Target, a bacterial CoA-binding protein: MKMNPEAYGKIAVIGVSGDASKYGHRIFRELLNAGYPVNGVNPKGGFVLGRHIYKNLEDLEPRPDLVITVIPPEATEKIVEQCNKLGIKTIWMQPGSESPKAEKKALEYGIRAVTACFMVKEGLW

Starting binder, a 64-residue minibinder: MSNWERLFEEMKDFFRRNHPDIYRREARRYGRGSDMAFLDFLMRYLRREEPDVYRRFMDRFPMY

The site on the target comprises helical residues Y23, R26, P73 and V120, strand residues V70 and T115, and loops bearing S21, K22, I71, P72, P95, G96, E98, A116, C117 and W125. All structures and outcomes here are computed, not measured, and real binding may differ. Substitutions are always in the binder, and each design is made from the running best and compared with it.

Is D40L likely to harm binding? Yes, it is likely harmful. In the binder's third helix, D40 hydrogen-bonds to the backbone of target C117 and rests against V120. Leucine cannot make that bond, though the model places this variant too uncertainly to reveal the cause.

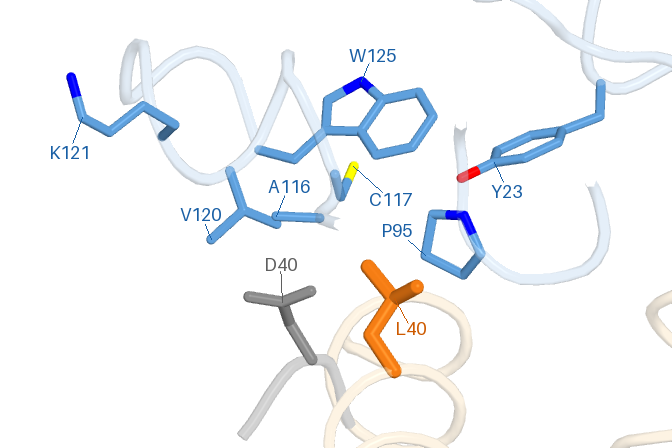
D40L near target C117 and V120, with the old side chain gray, the new one orange and target residues blue. These views use one predicted model apiece and draw its polar contacts as dashes; the text goes by what most predictions agree on, which may be fewer bonds.

Is the predicted effect of W4F+Y64F on affinity positive, negative or null? Negative. In the first helix, F4 keeps tryptophan's contact with target Y23 and adds W125. Terminal F64 still covers target V70, I71, P72 and G96, and adds S97. Binder M58 loses target P95, but the contacts do not clearly explain the decline.

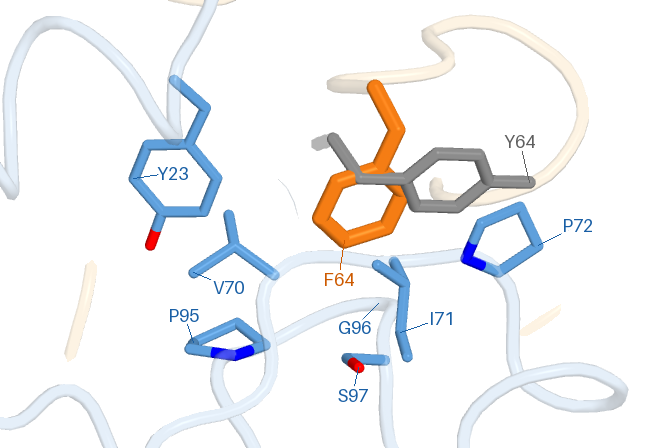
Y64F beside target V70, I71, P72, G96 and S97.

Where do predictions put R44K+M58G+Y64F: stronger binder, weaker binder or no change? Much weaker, with no dependable bound structure. Glycine removes the side chain that meets target P95 and may loosen the fourth helix, although the other substitutions could contribute.

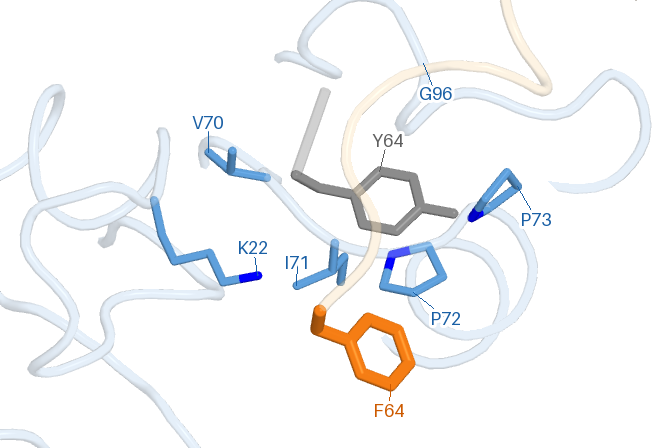
Y64F, laid onto the earlier pose, near target V70, I71 and P72.

Does S34W+A37S+M63F bring about stronger modelled binding than the running best? No, binding weakens greatly, and the binder's position becomes uncertain. Originally S34 and A37 only graze target W125 and V120, while M63 lies against Y23. Two new aromatic rings may be hard to accommodate.

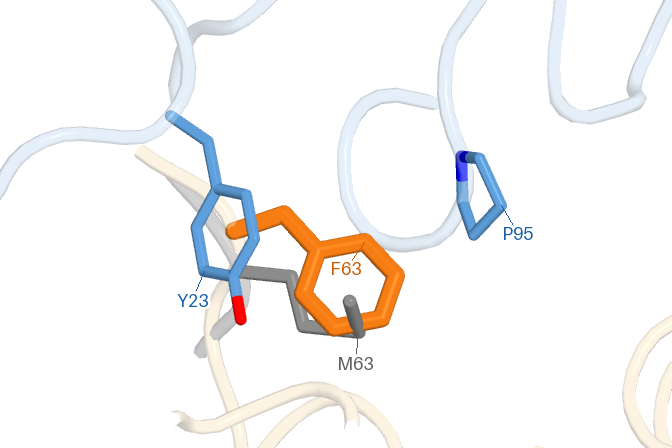
M63F near target Y23 and P95.

What is the expected binding consequence of S2A+Y54K? Reduced binding. In the fourth helix, Y54 both hydrogen-bonds to target E98 and packs against it, whereas lysine offers a salt bridge. Losing the ring may matter, but N-terminal S2A comes along and several other contacts shift.

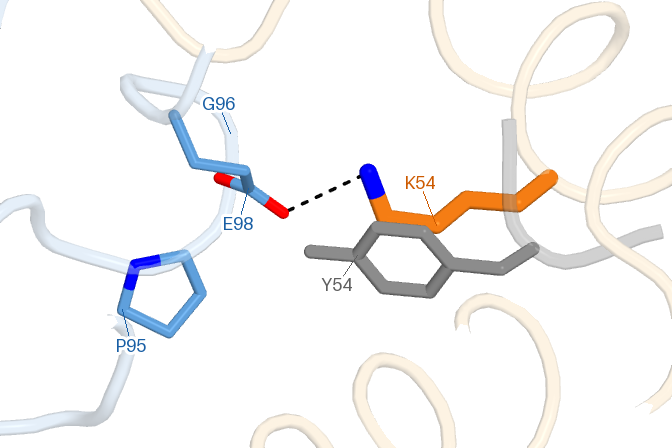
Y54K beside target P95, G96 and E98.

Is R17D+M43Y likely to be harmful to binding? Yes, probably. Binder position 17 stays off the interface, and third-helix Y43 meets target P95 as methionine does. Elsewhere, binder R47 loses its salt bridge to target E103, and W4 trades target Y23 for R26. Neither substitution can be singled out.

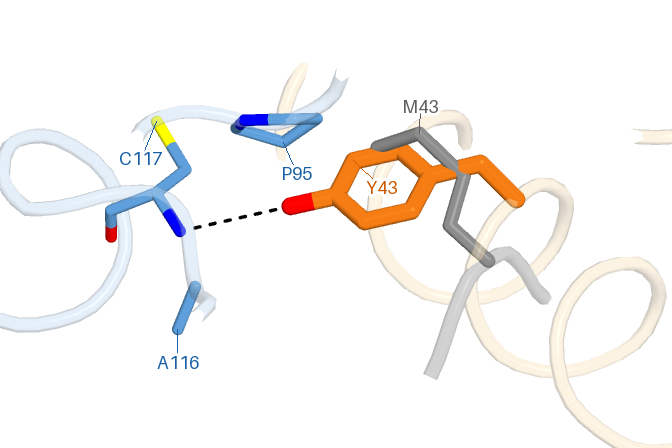
M43Y near target P95, A116 and C117.

Is the computed effect of Y54V on affinity positive, negative or null? Strongly negative, and no reliable pose emerges. Valine is short, lacks a hydroxyl and suits helices poorly, so it presumably cannot replace tyrosine's hold on target E98.

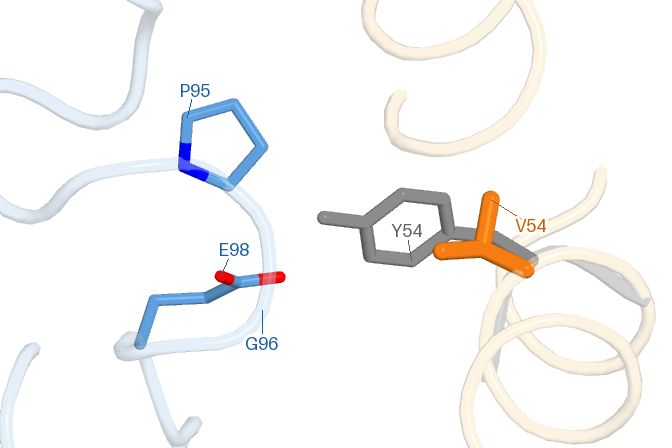
Y54V, laid onto the earlier pose, near target G96 and E98.

Is R47K+Y54W+Y64M expected to give a stronger binder, a weaker binder or no change? A far weaker binder, with no trustworthy placement. Three anchors change at once: R47 at target E103 and T115, Y54 at E98, and Y64 over V70 to P72. Their individual costs cannot be separated.

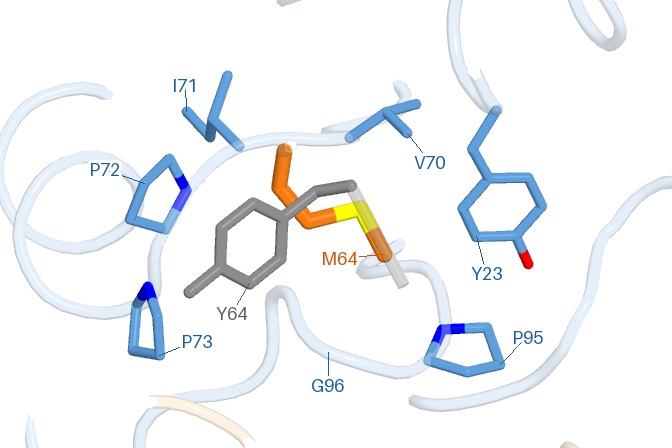
Y64M near target V70, I71, P72 and G96.

Does M11A+M43Y+M63F strengthen predicted binding? No, binding weakens. Y43 now hydrogen-bonds to target E98 and the backbones of Q94 and G96, and spreads over P95, T115 and A116. However, F63 only brushes target Y23, and M11A, away from the interface, could affect the binder's fold. More contacts need not make a better design.

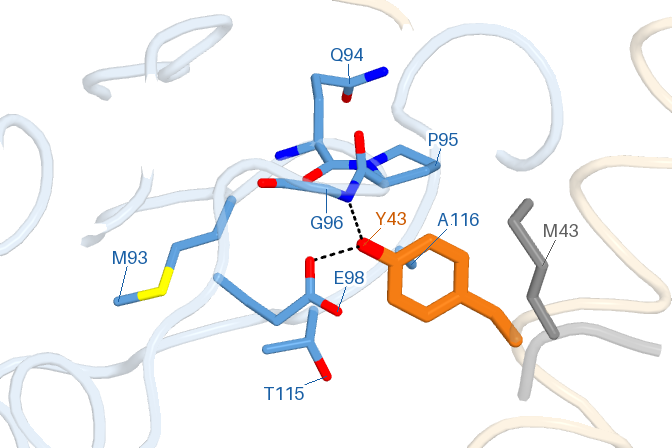
M43Y among target Q94, P95, G96, E98, T115 and A116.

How is Y54R expected to affect binding to the target? It reduces binding. Like lysine, arginine forms a salt bridge with target E98, and again binder M58 loses target P95. This single substitution suggests that charge pairing is no substitute for tyrosine's combination of ring and hydroxyl.

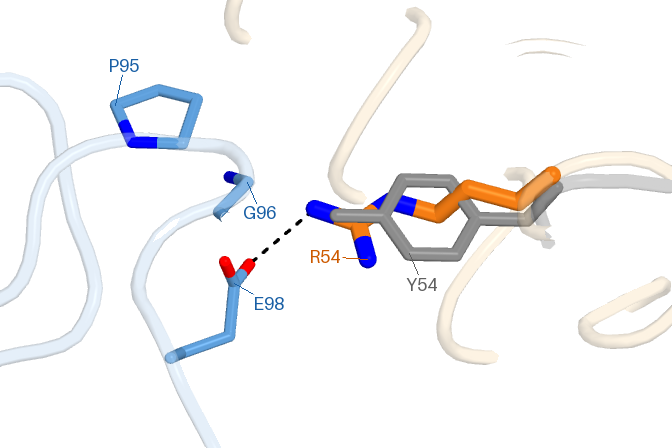
Y54R beside target G96 and E98, with the old binder laid onto the new pose.

Is D40M likely to harm binding? No, it is likely neutral, and D40 stays. Methionine gives up the hydrogen bond to target C117 but packs against Y23, P95, C117, V120 and W125. Its long, flexible chain may recover enough nonpolar contact to compensate, where branched leucine apparently cannot.

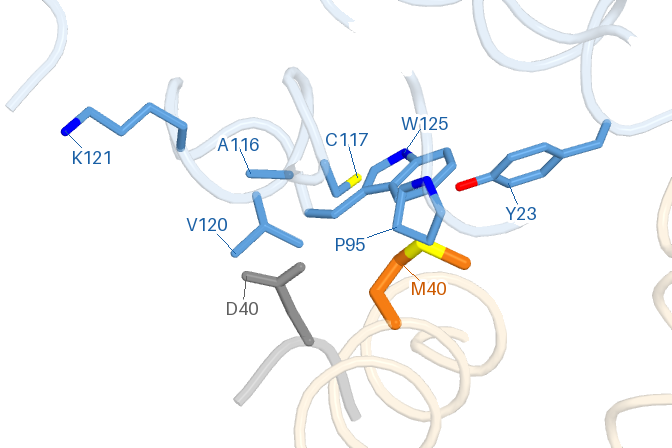
D40M among target Y23, P95, C117, V120 and W125.

Is the predicted effect of M43Q on affinity positive, negative or null? Positive, and this becomes the running best. Glutamine keeps the contact with target P95, while binder M36 gains target Y23. A similarly slender side chain with a polar tip may suit this spot, though the contacts explain little of the gain.

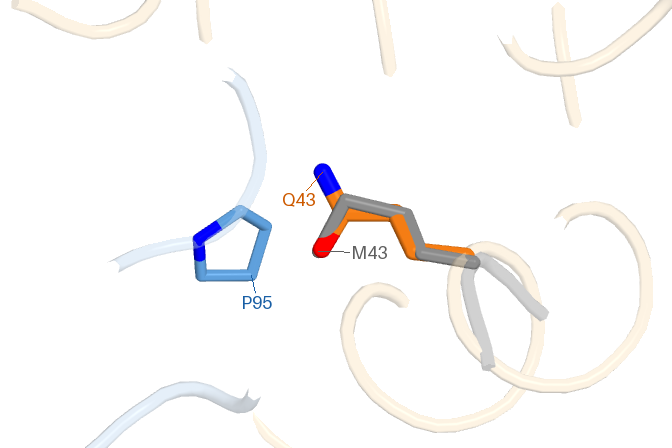
M43Q beside target P95.

Does the model sort W4Q+D40G+M63L as a stronger binder, a weaker binder or no change? Much weaker, without a convincing pose. Both residues leaning on target Y23, W4 and M63, are replaced, and glycine removes the side chain facing C117 and V120. The lost ring and a less stable third helix are plausible causes.

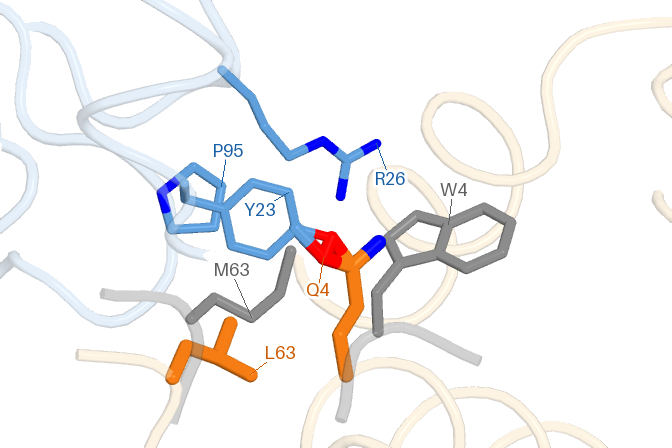
W4Q and M63L near target Y23, R26 and P95.

Does Y64V bring about stronger computed binding than the running best? No, binding weakens. Valine still reaches target V70, I71 and P72 and touches G96, but binder Y54 loses a hydrogen bond that the running best makes to the G96 backbone. The larger tyrosine may seat this end of the binder better.

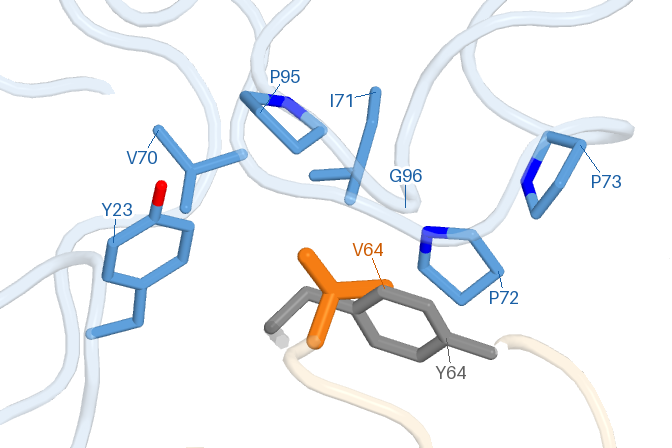
Y64V beside target V70, I71, P72 and G96.

What is the predicted binding consequence of S34Q+M63L? Enhanced binding, and both substitutions are carried forward. Loop residue 34 loses the hydrogen bond that serine makes to the backbone of target W125 in the running best, while L63 keeps the contact with Y23. Less flexible than methionine, leucine may settle against that ring more cheaply, but the credit cannot be divided.

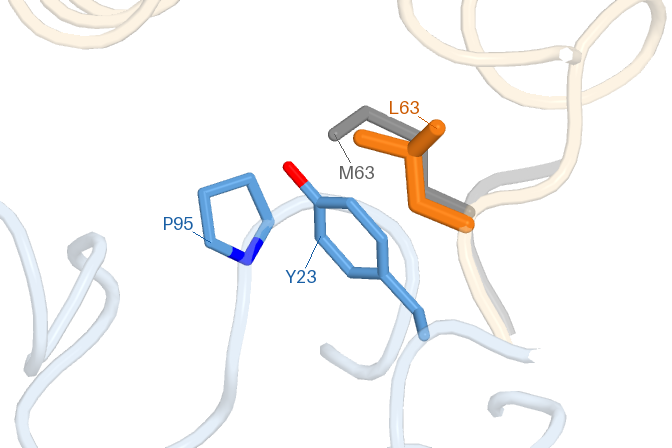
M63L beside target Y23 and P95.

Is D40N likely to be harmful to binding? Yes, likely harmful. Aspartate, by now without its bond to target C117, and asparagine both rest against V120. The shape is retained and a negative charge removed, yet the contacts offer no explanation.

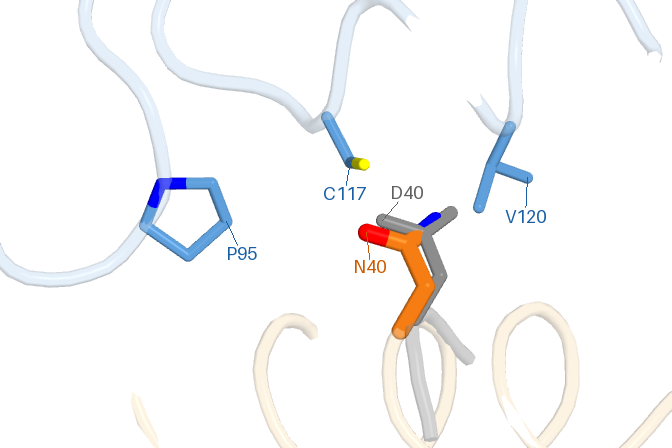
D40N near target P95, C117 and V120.

Is the modelled effect of I22V+D40N+R44E on affinity positive, negative or null? Positive, and all three join the running best. Binder V22, in the second helix, is off the interface, N40 stays on target V120, and E44 skims target P95, T115 and A116. Binder M36 gains target R26, and L63 forms a backbone-to-backbone hydrogen bond with Y23. Meanwhile, binder Q43 and M58 slip from target P95, and R47 loses its salt bridge. Since D40N alone hurts, its companions evidently matter; perhaps E44 restores a useful negative charge nearby.

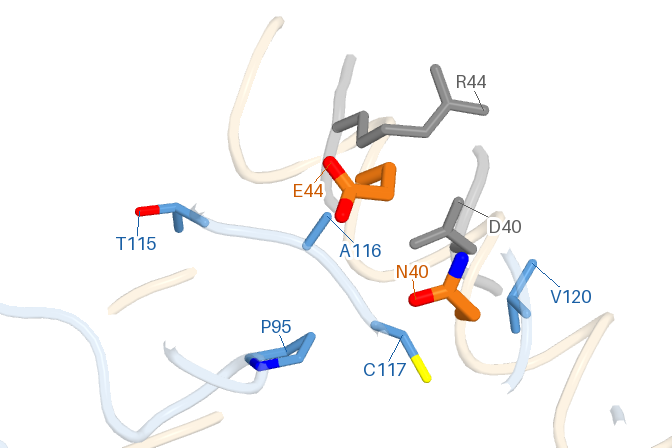
D40N and R44E near target P95, T115, A116 and V120.

Is Q43H+L63Y predicted to give a stronger binder, a weaker binder or no change? A much weaker binder. H43 packs on target P95 more fully than glutamine, and Y63 keeps both interactions with Y23 while hydrogen-bonding to the P95 backbone. The contacts do not account for the drop, though every design with a ring at either position has fallen behind.

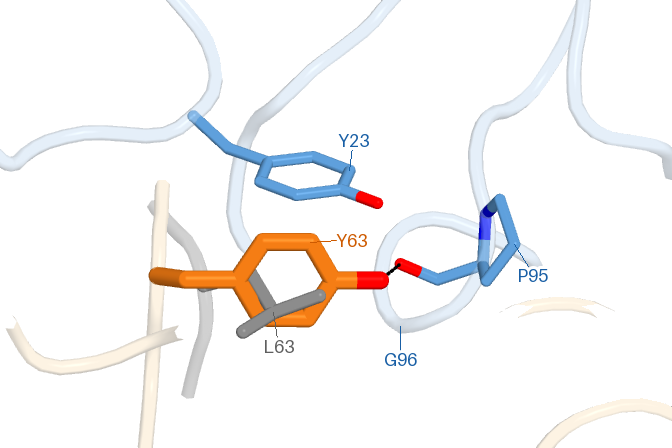
L63Y beside target Y23, P95 and G96.

Does M36F+Q43K+E44Y bring about stronger predicted binding than the running best? No, binding weakens sharply, and the complex cannot be modelled with confidence. In the third helix, M36 spans target Y23, R26 and W125, a fit that rigid phenylalanine may not reproduce. The added positive charge and bulk near target P95 could also be responsible.

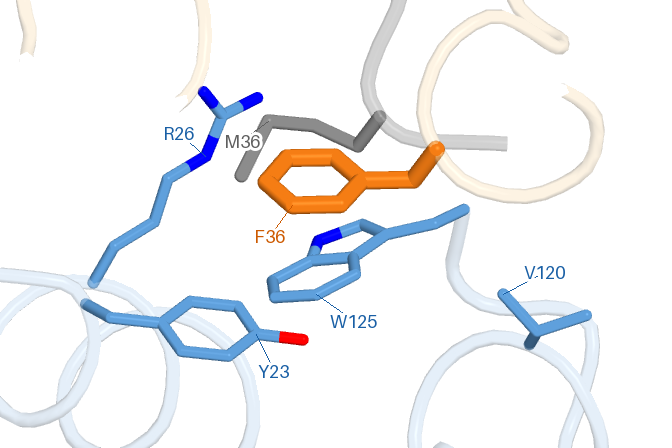
M36F near target Y23, R26, V120 and W125.

The best design overall carries I22V+S34Q+D40N+M43Q+R44E+M63L. It has a confidently modelled interface and is predicted to bind far better than the starting binder.

Final binder: MSNWERLFEEMKDFFRRNHPDVYRREARRYGRGQDMAFLNFLQEYLRREEPDVYRRFMDRFPLY

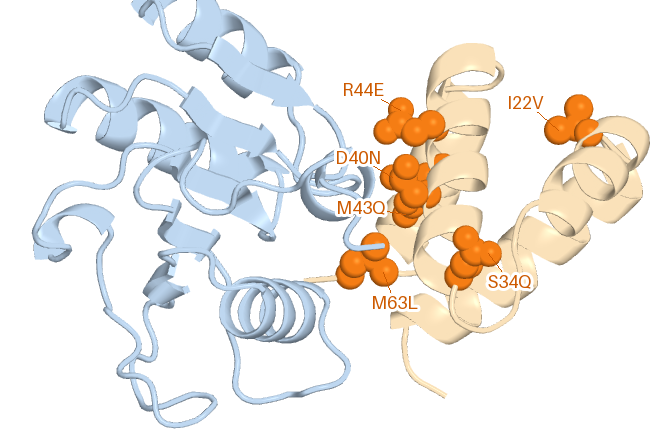
The final complex, with the target pale blue, the binder pale orange and side chains that differ from the start as orange spheres.

For this target, the predictions favor tyrosine at binder position 54, where it packs against target E98 and hydrogen-bonds to E98 and the G96 backbone. They also favor keeping Y64, whose ring covers target V70, I71 and P72. Around target Y23, they favor the nonpolar trio of W4, M36 and L63, with M36 also reaching R26 and W125. Binder R47 holds target T115 and M58 rests on G96, although neither is tested alone. Near target P95, slender, polar Q43 is preferred to methionine. Facing target V120, position 40 accepts aspartate or methionine, while asparagine helps only as part of I22V+D40N+R44E.

The predictions disfavor a short or positively charged side chain at binder position 54, valine at 64 and leucine at 40. On evidence from combined substitutions only, they also discourage rings at 43 and 63 and glycine in the contacting helices. An extra hydrogen bond or salt bridge is not, by itself, a sign of stronger predicted binding.